How does a small protein grip a surface where greasy leucines sit beside charged side chains and exposed backbone? Burying the leucines is favorable, but any polar group covered along the way needs a partner to replace the water it loses. That is the problem posed by a polyhydroxyalkanoic acid system protein from Gammaproteobacteria, approached here with a nanobody. All structures and outcomes below come from computation, and none has been measured.

The target sequence is: MTRITIERSHNLGIEEARQRAQVLADRLSSQYDVRCSWNGDCLEFKRSGADGRIEVGDDSVRVELKLGLLLSALGSTIRREIENTLDKSLQA

The starting nanobody is: QVQLVESGGGLVQAGGSLRLSCAASGITIGDSDVGWYRQAPGKERELVAGILSGRRILYYADSVKGRFTISRDNAKNTVYLQMNSLKPEDTAVYYCAAESSYSESFDYWGQGTQVTVSS

Numbering runs sequentially along each chain, without an antibody scheme, and mutations always refer to the binder. Each design is built on and compared with the reference, the best design so far. At first that is the starting nanobody, which has no reliable modelled placement on the target and so no contacts to describe.

True or false: p.Gly50Tyr and p.Ile57Phe in CDR2, with p.Tyr102Arg in CDR3, make a weaker predicted binder? True, and the reference stays. The added aromatic rings and positive charge leave the placement uncertain, so no contact explains the decline.

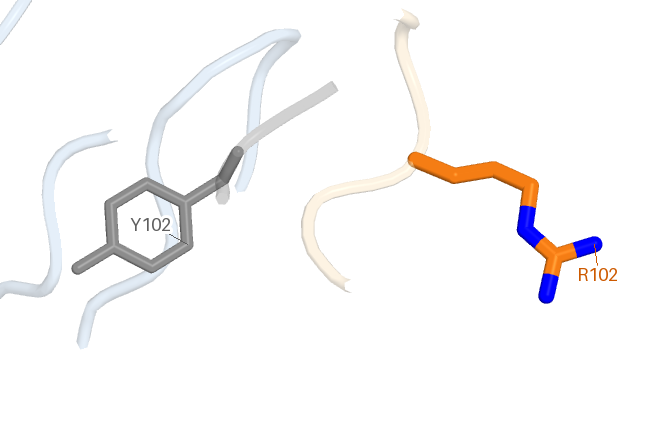
Close-up of p.Tyr102Arg, with the old binder laid onto the new pose and no target residue near enough to draw; close-ups show old side chains gray, new ones orange and target residues blue. Dashes in these pictures mark polar contacts in a single prediction; the text counts only contacts that most of the models share.

Can the CDR2 pair p.Gly54Asn and p.Tyr59Ile be regarded as beneficial? No, it is predicted to be about neutral, and is left behind. With neither design settling on the target, this says little about what either position prefers.

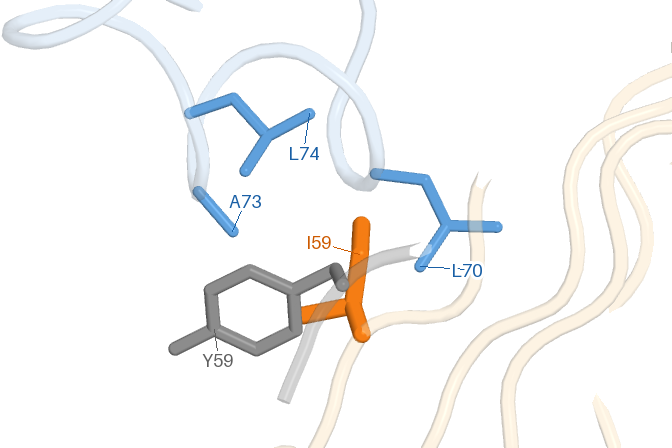
Close-up of p.Tyr59Ile with target Leu70, Ala73 and Leu74.

Is a design with p.Gly54Leu in CDR2 and p.Tyr102Trp in CDR3 a better binder than the reference? No, it is predicted to be poorer. Both mutations add hydrophobic bulk, yet no dependable interface emerges, and the reference is unchanged.

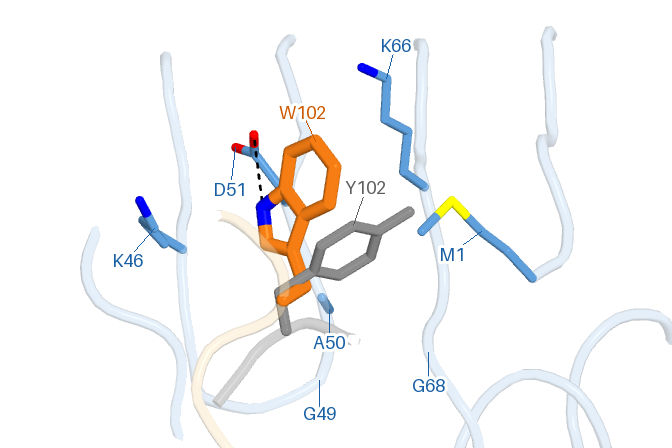
Close-up of p.Tyr102Trp with target residues including Lys46, Gly49 and Lys66.

Suppose CDR3 receives p.Ser103Tyr and p.Glu104Asp: what happens to binding? Predicted binding stays roughly where it was. A new ring and a shorter acid still leave the pose unresolved, and neither is kept.

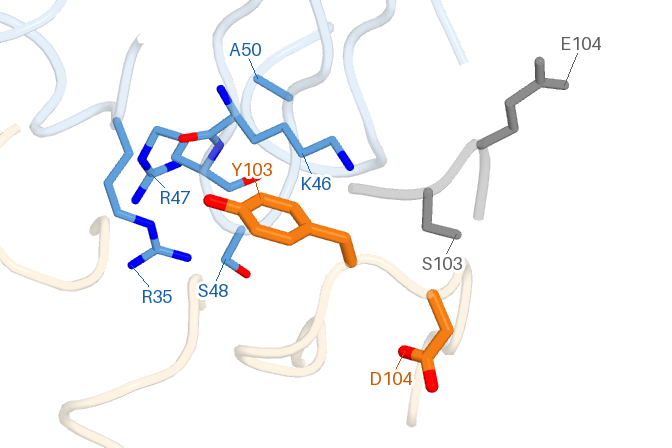
Close-up of p.Ser103Tyr and p.Glu104Asp, with the old binder laid onto the new pose, near target Lys46, Arg47 and Ser48.

Do p.Glu99Leu and p.Asp107Tyr, which remove two acids from CDR3, improve affinity? Yes, predicted affinity improves, and this design becomes the reference. A credible pose now appears. Tyr107 rests against target Leu69 and hydrogen-bonds to its backbone, while Leu99 grazes target Ser48 and Gly49. Uncharged side chains are probably easier to bury here than acids, though the two mutations cannot be credited separately.

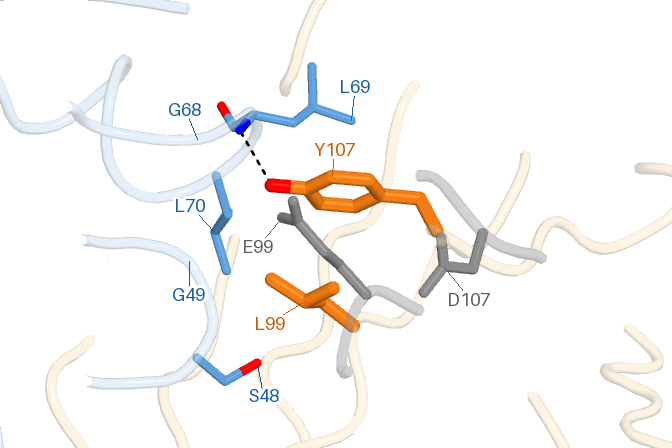
Close-up of p.Glu99Leu and p.Asp107Tyr with target Ser48, Gly49, Leu69 and Leu70.

The binder's Asp33, in CDR1, forms a salt bridge with target Arg47 and lies against target Leu70. Would you expect p.Asp33Gly to loosen the hold? Yes, the modelled hold loosens, and Asp33 stays. The pose becomes uncertain again, suggesting that this acid helps orient the nanobody by pairing with the arginine.

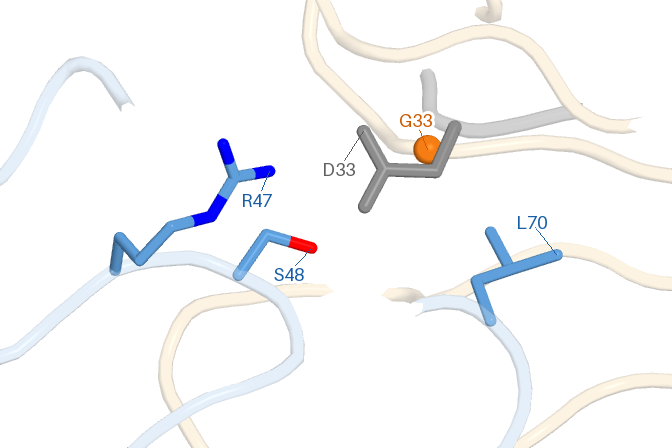
Close-up of p.Asp33Gly with target Arg47, Ser48 and Leu70.

Leu52 in CDR2 nestles against target Leu70 and Leu71. True or false: p.Leu52Tyr makes a weaker binder? False: the predicted binder is far stronger, and becomes the reference. Tyr52 keeps both contacts, reaches target Leu74 and hydrogen-bonds to the backbone of target Leu70. Tyrosine seems suited to both needs, covering leucines with its ring and satisfying backbone with its hydroxyl.

The surroundings adjust too. The binder's Tyr37 now meets target Leu70 as the binder's Asp33 leaves it, the backbone of Ser53 bonds to target Arg47, and Arg55 trades its bond to the backbone of target Ser30 for a backbone-to-backbone bond with target Gln31.

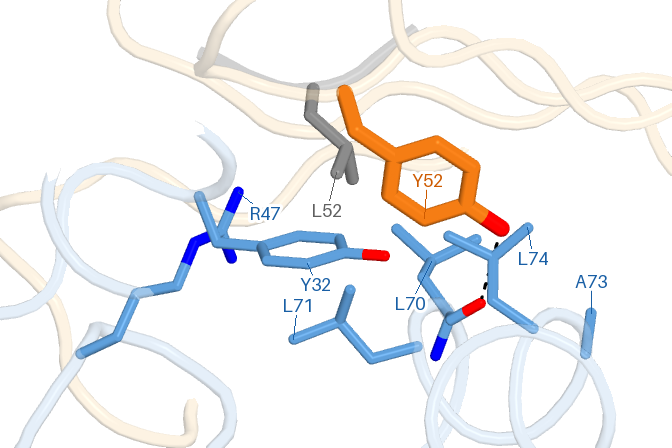
Close-up of p.Leu52Tyr with target residues including Leu70, Leu71 and Leu74.

Glu104 in CDR3 makes a salt bridge with target Lys46 and a backbone-to-backbone hydrogen bond with target Gly49. Can p.Glu104Ser be regarded as beneficial? No, it is computed to be detrimental, and the reference stands. Ser104 only brushes target Ser48 and Gly49. Both polar links are gone, and either loss could contribute in this setting.

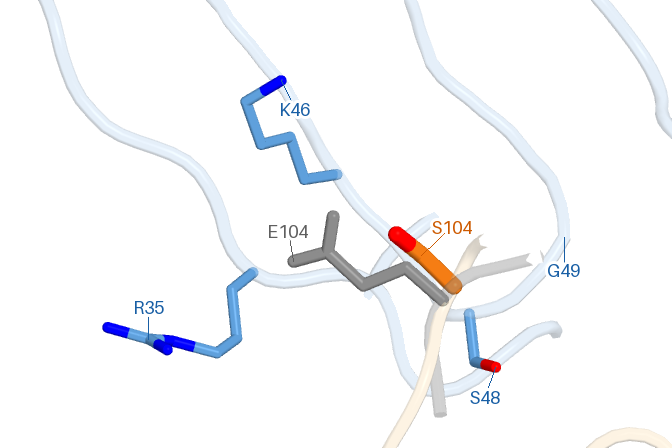
Close-up of p.Glu104Ser with target Lys46, Ser48 and Gly49.

In CDR2, Gly54 skims target Gln31 and Asp33, Ile57 leans on target Gln31 and Tyr32, and Tyr59 covers target Ala73 and Leu74. Do p.Gly54Asn, p.Ile57Ser and p.Tyr59Trp give a better binder? No, a poorer one is predicted, and it is set aside. Trp59 retains the packing and adds a bond to the backbone of target Ala73, but Asn54 hardly reaches target Asp33 and Ser57 has no lasting contact. The backbone bonds of Ser53 and Arg55 also disappear, although the binder's Asp33 regains target Leu70. The losses along CDR2 plausibly outweigh the gains.

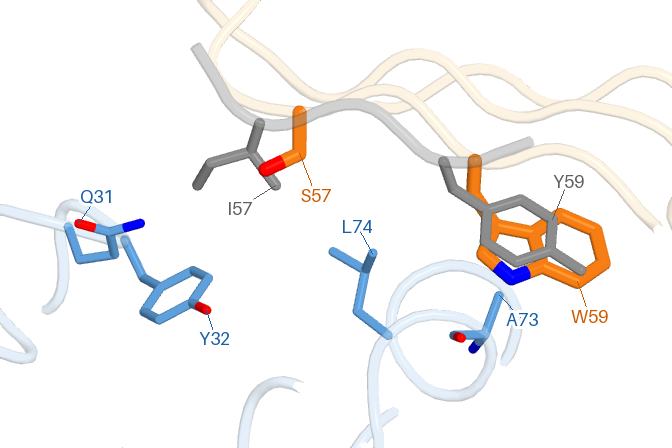
Close-up of p.Tyr59Trp and p.Ile57Ser with target Gln31, Tyr32, Ala73 and Leu74.

Ser100 in CDR3 bonds through its backbone to target Ser48, while Glu104 engages target Lys46 and Gly49. What happens with p.Ser100His and p.Glu104Ser together? Predicted binding decreases, so neither is adopted. His100 scarcely meets target Ser48, and Ser104 rests on target Gly49 without either of the glutamate's polar links. A new backbone bond from Ser101 to target Ser48 apparently cannot compensate.

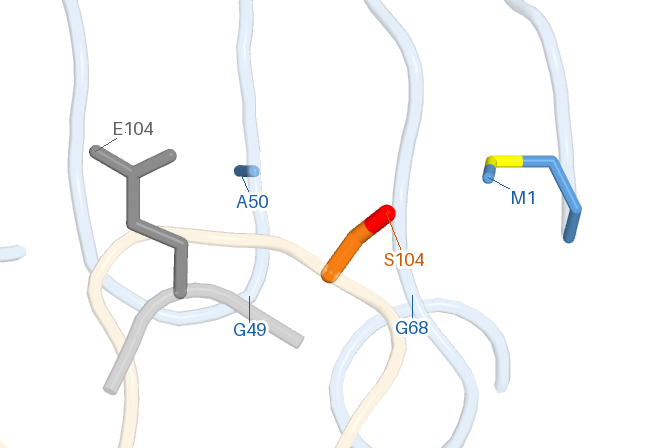
Close-up of p.Glu104Ser, with the old binder laid onto the new pose, near target Gly49, Ala50 and Gly68.

Gly35 in CDR1 lies at the edge of contact with target Leu70, and Ser53 in CDR2 offers its backbone to target Arg47. Do p.Gly35Leu and p.Ser53Glu improve affinity? No, predicted affinity drops sharply, and the reference remains. No trustworthy pose survives. A glutamate near an arginine looks attractive, but either larger side chain may crowd a closely fitted spot.

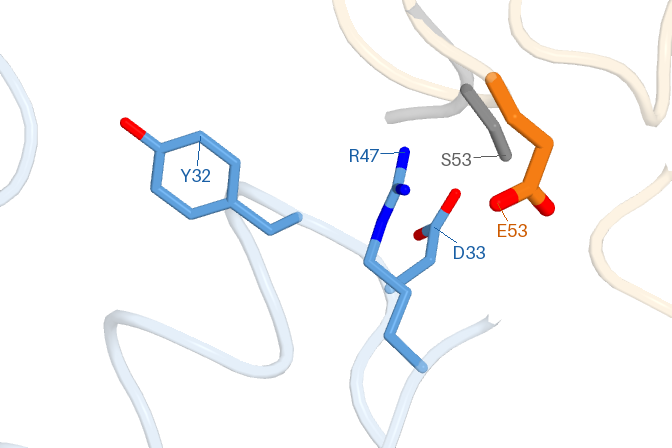
Close-up of p.Ser53Glu, laid onto the earlier design's pose, with target Tyr32, Asp33 and Arg47.

In CDR3, Ala97 lightly contacts target Leu70, while Leu99 sits against target Ser48 and the backbone of Ser103 bonds to it. Would you expect p.Ala97Tyr, p.Leu99Phe and p.Ser103Leu to loosen the hold? Yes, the modelled hold loosens greatly, and all three are discarded. The placement is no longer reliable. Every replacement is larger, so crowding is a reasonable guess, with no single culprit identifiable.

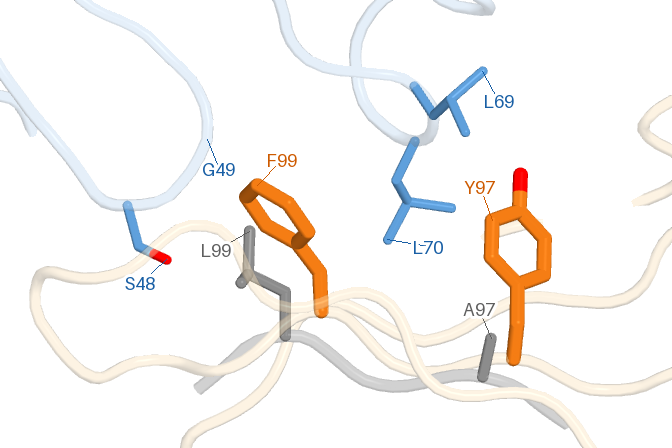
Close-up of p.Leu99Phe and p.Ala97Tyr with target Ser48, Gly49, Leu69 and Leu70.

Gly54 is just within reach of target Gln31 and Asp33, and Leu99 adjoins target Ser48. True or false: p.Gly54Asn with p.Leu99Arg makes a weaker binder? True, the predicted binder is far weaker and has no settled pose, so the reference holds. Burying a charge at 99 may be costly, which would fit the earlier gain when glutamate left, but Asn54 could share the blame.

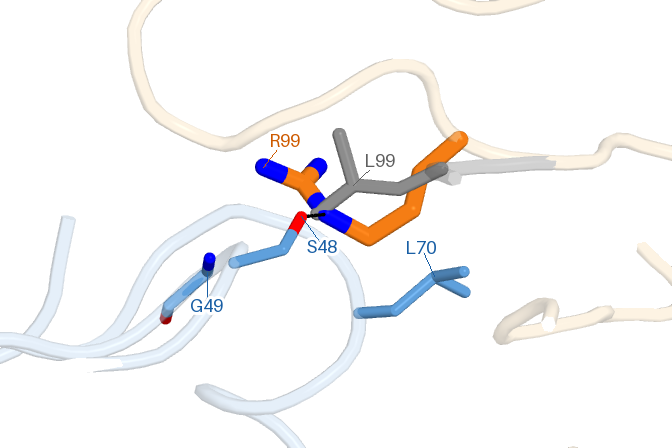
Close-up of p.Leu99Arg with target Ser48, Gly49 and Leu70.

The binder's Asp33 pairs with target Arg47, and Tyr52 spans target Leu70, Leu71 and Leu74 while bonding to the backbone of the first. Can p.Asp33Asn with p.Tyr52Phe be regarded as beneficial? No, the pair is predicted to be highly detrimental and is dropped. The pose dissolves even though both shapes are nearly preserved. That points to the missing charge, the missing hydroxyl, or both.

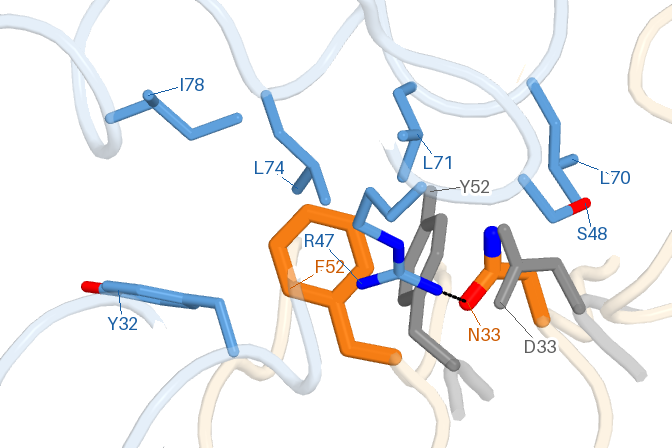
Close-up of p.Tyr52Phe and p.Asp33Asn with target Arg47, Leu70, Leu71 and Leu74.

Ser53 bonds through its backbone to target Arg47, next to Gly54 with its faint contacts to target Gln31 and Asp33. Does exchanging them, through p.Ser53Gly and p.Gly54Ser, give a better binder? Yes, it is the better predicted binder and the new reference. Gly53 only grazes target Arg47, and Ser54 target Asp33. However, Arg55 gives up its backbone bond with target Gln31, gaining a salt bridge with target Asp33 and a bond to the backbone of target Ser30. Moving the flexible glycine may let the loop present this arginine more favorably.

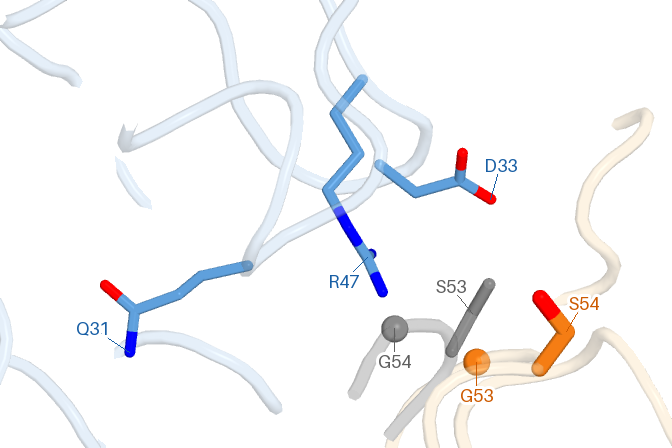
Close-up of p.Ser53Gly and p.Gly54Ser with target Gln31, Asp33 and Arg47.

Ser100 still makes its backbone bond to target Ser48. What happens if p.Ser100His is introduced alone? Predicted binding decreases, and serine is retained. His100 finds no stable partner, and Ser103 also loses its bond to target Ser48, although the backbone of Ser54 gains one to target Asp33. The ring probably disturbs the shape of CDR3, consistent with the earlier design containing it.

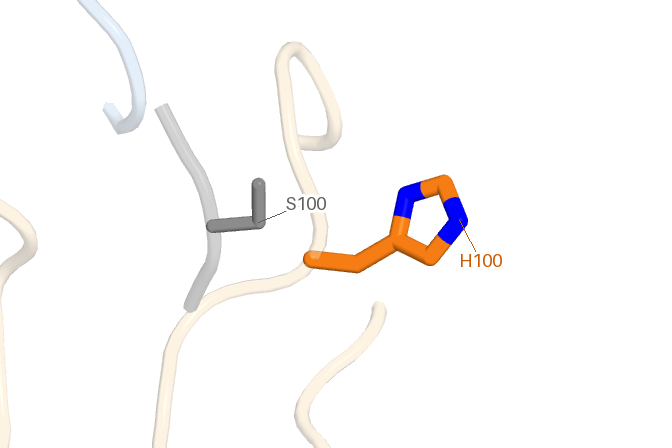
Close-up of p.Ser100His, with the old binder laid onto the new pose and no target residue near enough to draw.

Ile57 in CDR2 rests on target Tyr32, and Ala98 in CDR3 just reaches target Leu70. Do p.Ile57Gln and p.Ala98Asp improve affinity? No, computed affinity falls steeply and the pose becomes unreliable, leaving the reference in place. Both mutations put polar groups beside hydrophobic surface, where shedding water probably brings little in return.

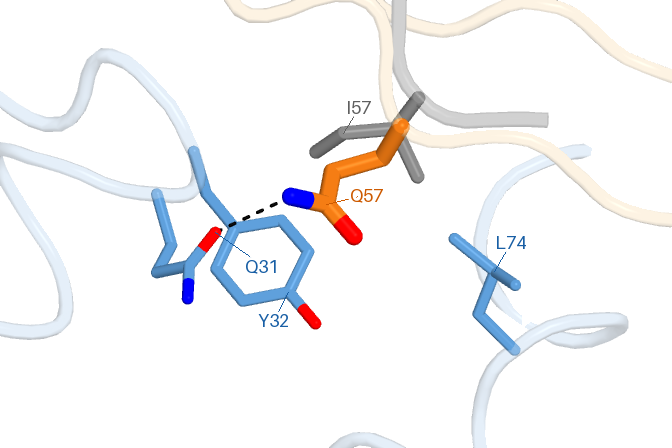
Close-up of p.Ile57Gln with target Gln31, Tyr32 and Leu74.

Tyr52 continues to cover target Leu70, Leu71 and Leu74 and to bond to the backbone of the first. Would you expect p.Tyr52His to loosen the hold? Yes, the predicted hold is much looser, with no dependable pose, so tyrosine stays. Histidine is aromatic and can hydrogen-bond, but it is likely too short and polar to do both jobs here.

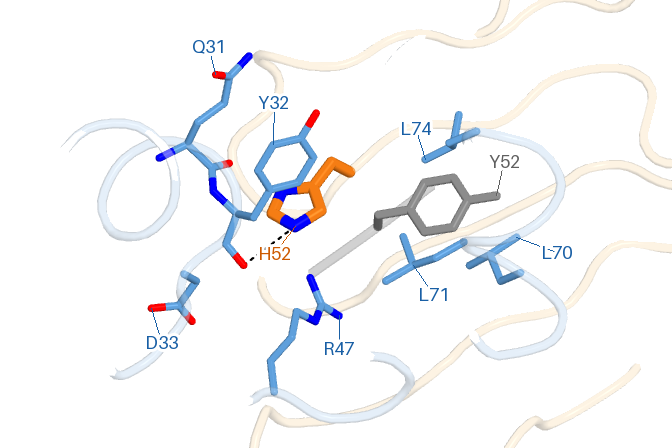
Close-up of p.Tyr52His with target residues including Leu70, Leu71 and Leu74.

Arg56 in CDR2 and Tyr102 in CDR3 have no persistent target contacts, while Glu104 links to target Lys46 and Gly49. True or false: p.Arg56Gly, p.Tyr102Ile and p.Glu104Ser together make a weaker binder? False, the predicted binder is stronger, and all three are carried forward. Gly56 and Ile102 make no lasting contacts either. Ser104 gives up the salt bridge but keeps the backbone bond with target Gly49, unlike in the earlier Ser104 designs, and the backbone of Ser54 bonds to target Asp33. The contacts do not fully explain the gain; altered loop shapes may make the salt bridge dispensable.

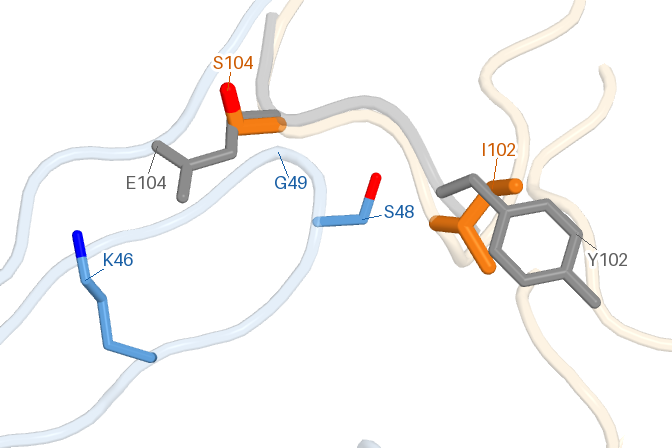
Close-up of p.Glu104Ser and p.Tyr102Ile with target Lys46, Ser48 and Gly49.

This design is the best overall, with a confidently modelled interface and far better predicted binding than the start.

Its sequence is: QVQLVESGGGLVQAGGSLRLSCAASGITIGDSDVGWYRQAPGKERELVAGIYGSRGILYYADSVKGRFTISRDNAKNTVYLQMNSLKPEDTAVYYCAALSSISSSFYYWGQGTQVTVSS

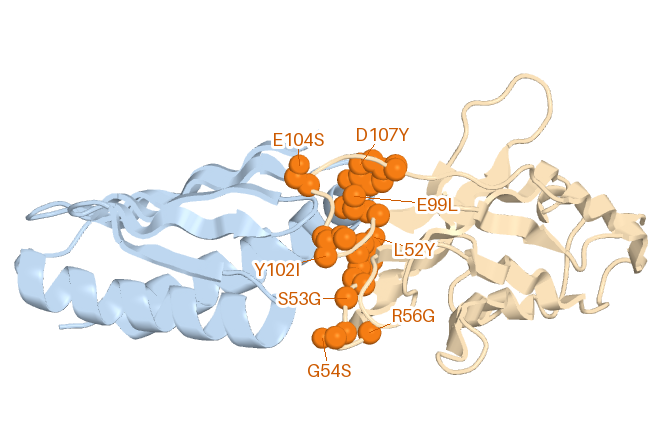
The whole final complex, with the target pale blue, the binder pale orange and side chains that differ from the start as orange spheres.

What, then, does this target want? The predictions favor covering its helical leucines with hydrophobic side chains, especially tyrosines that also bond to backbone. The binder's Tyr52 does this at target Leu70, Leu71 and Leu74, and Tyr107 at target Leu69 and Leu70. Framework Tyr37, Leu47 and Trp109 extend the cover, Tyr59 meets target Ala73 and Leu74, and Ile57 lies on target Gln31 and Tyr32.

Around that patch, the predictions favor an acid at binder position 33 facing target Arg47, and a compact Gly53 and Ser54 turn, with Ser54 bonding to target Asp33 and Arg55 to the backbone of target Ser30. In CDR3 they favor Leu99 beside target Ser48, with serines at 100, 103 and 104 whose backbones bond to target Ser48 and Gly49, although serine at 104 succeeds only alongside other changes.

The clearest things to avoid are removing the binder's Asp33, replacing Tyr52 with histidine and placing histidine at 100. Less certainly, since the mutations come in groups, the predictions disfavor bulk at 35, 53 and 97, charge at 98 or 99, and a polar side chain at 57.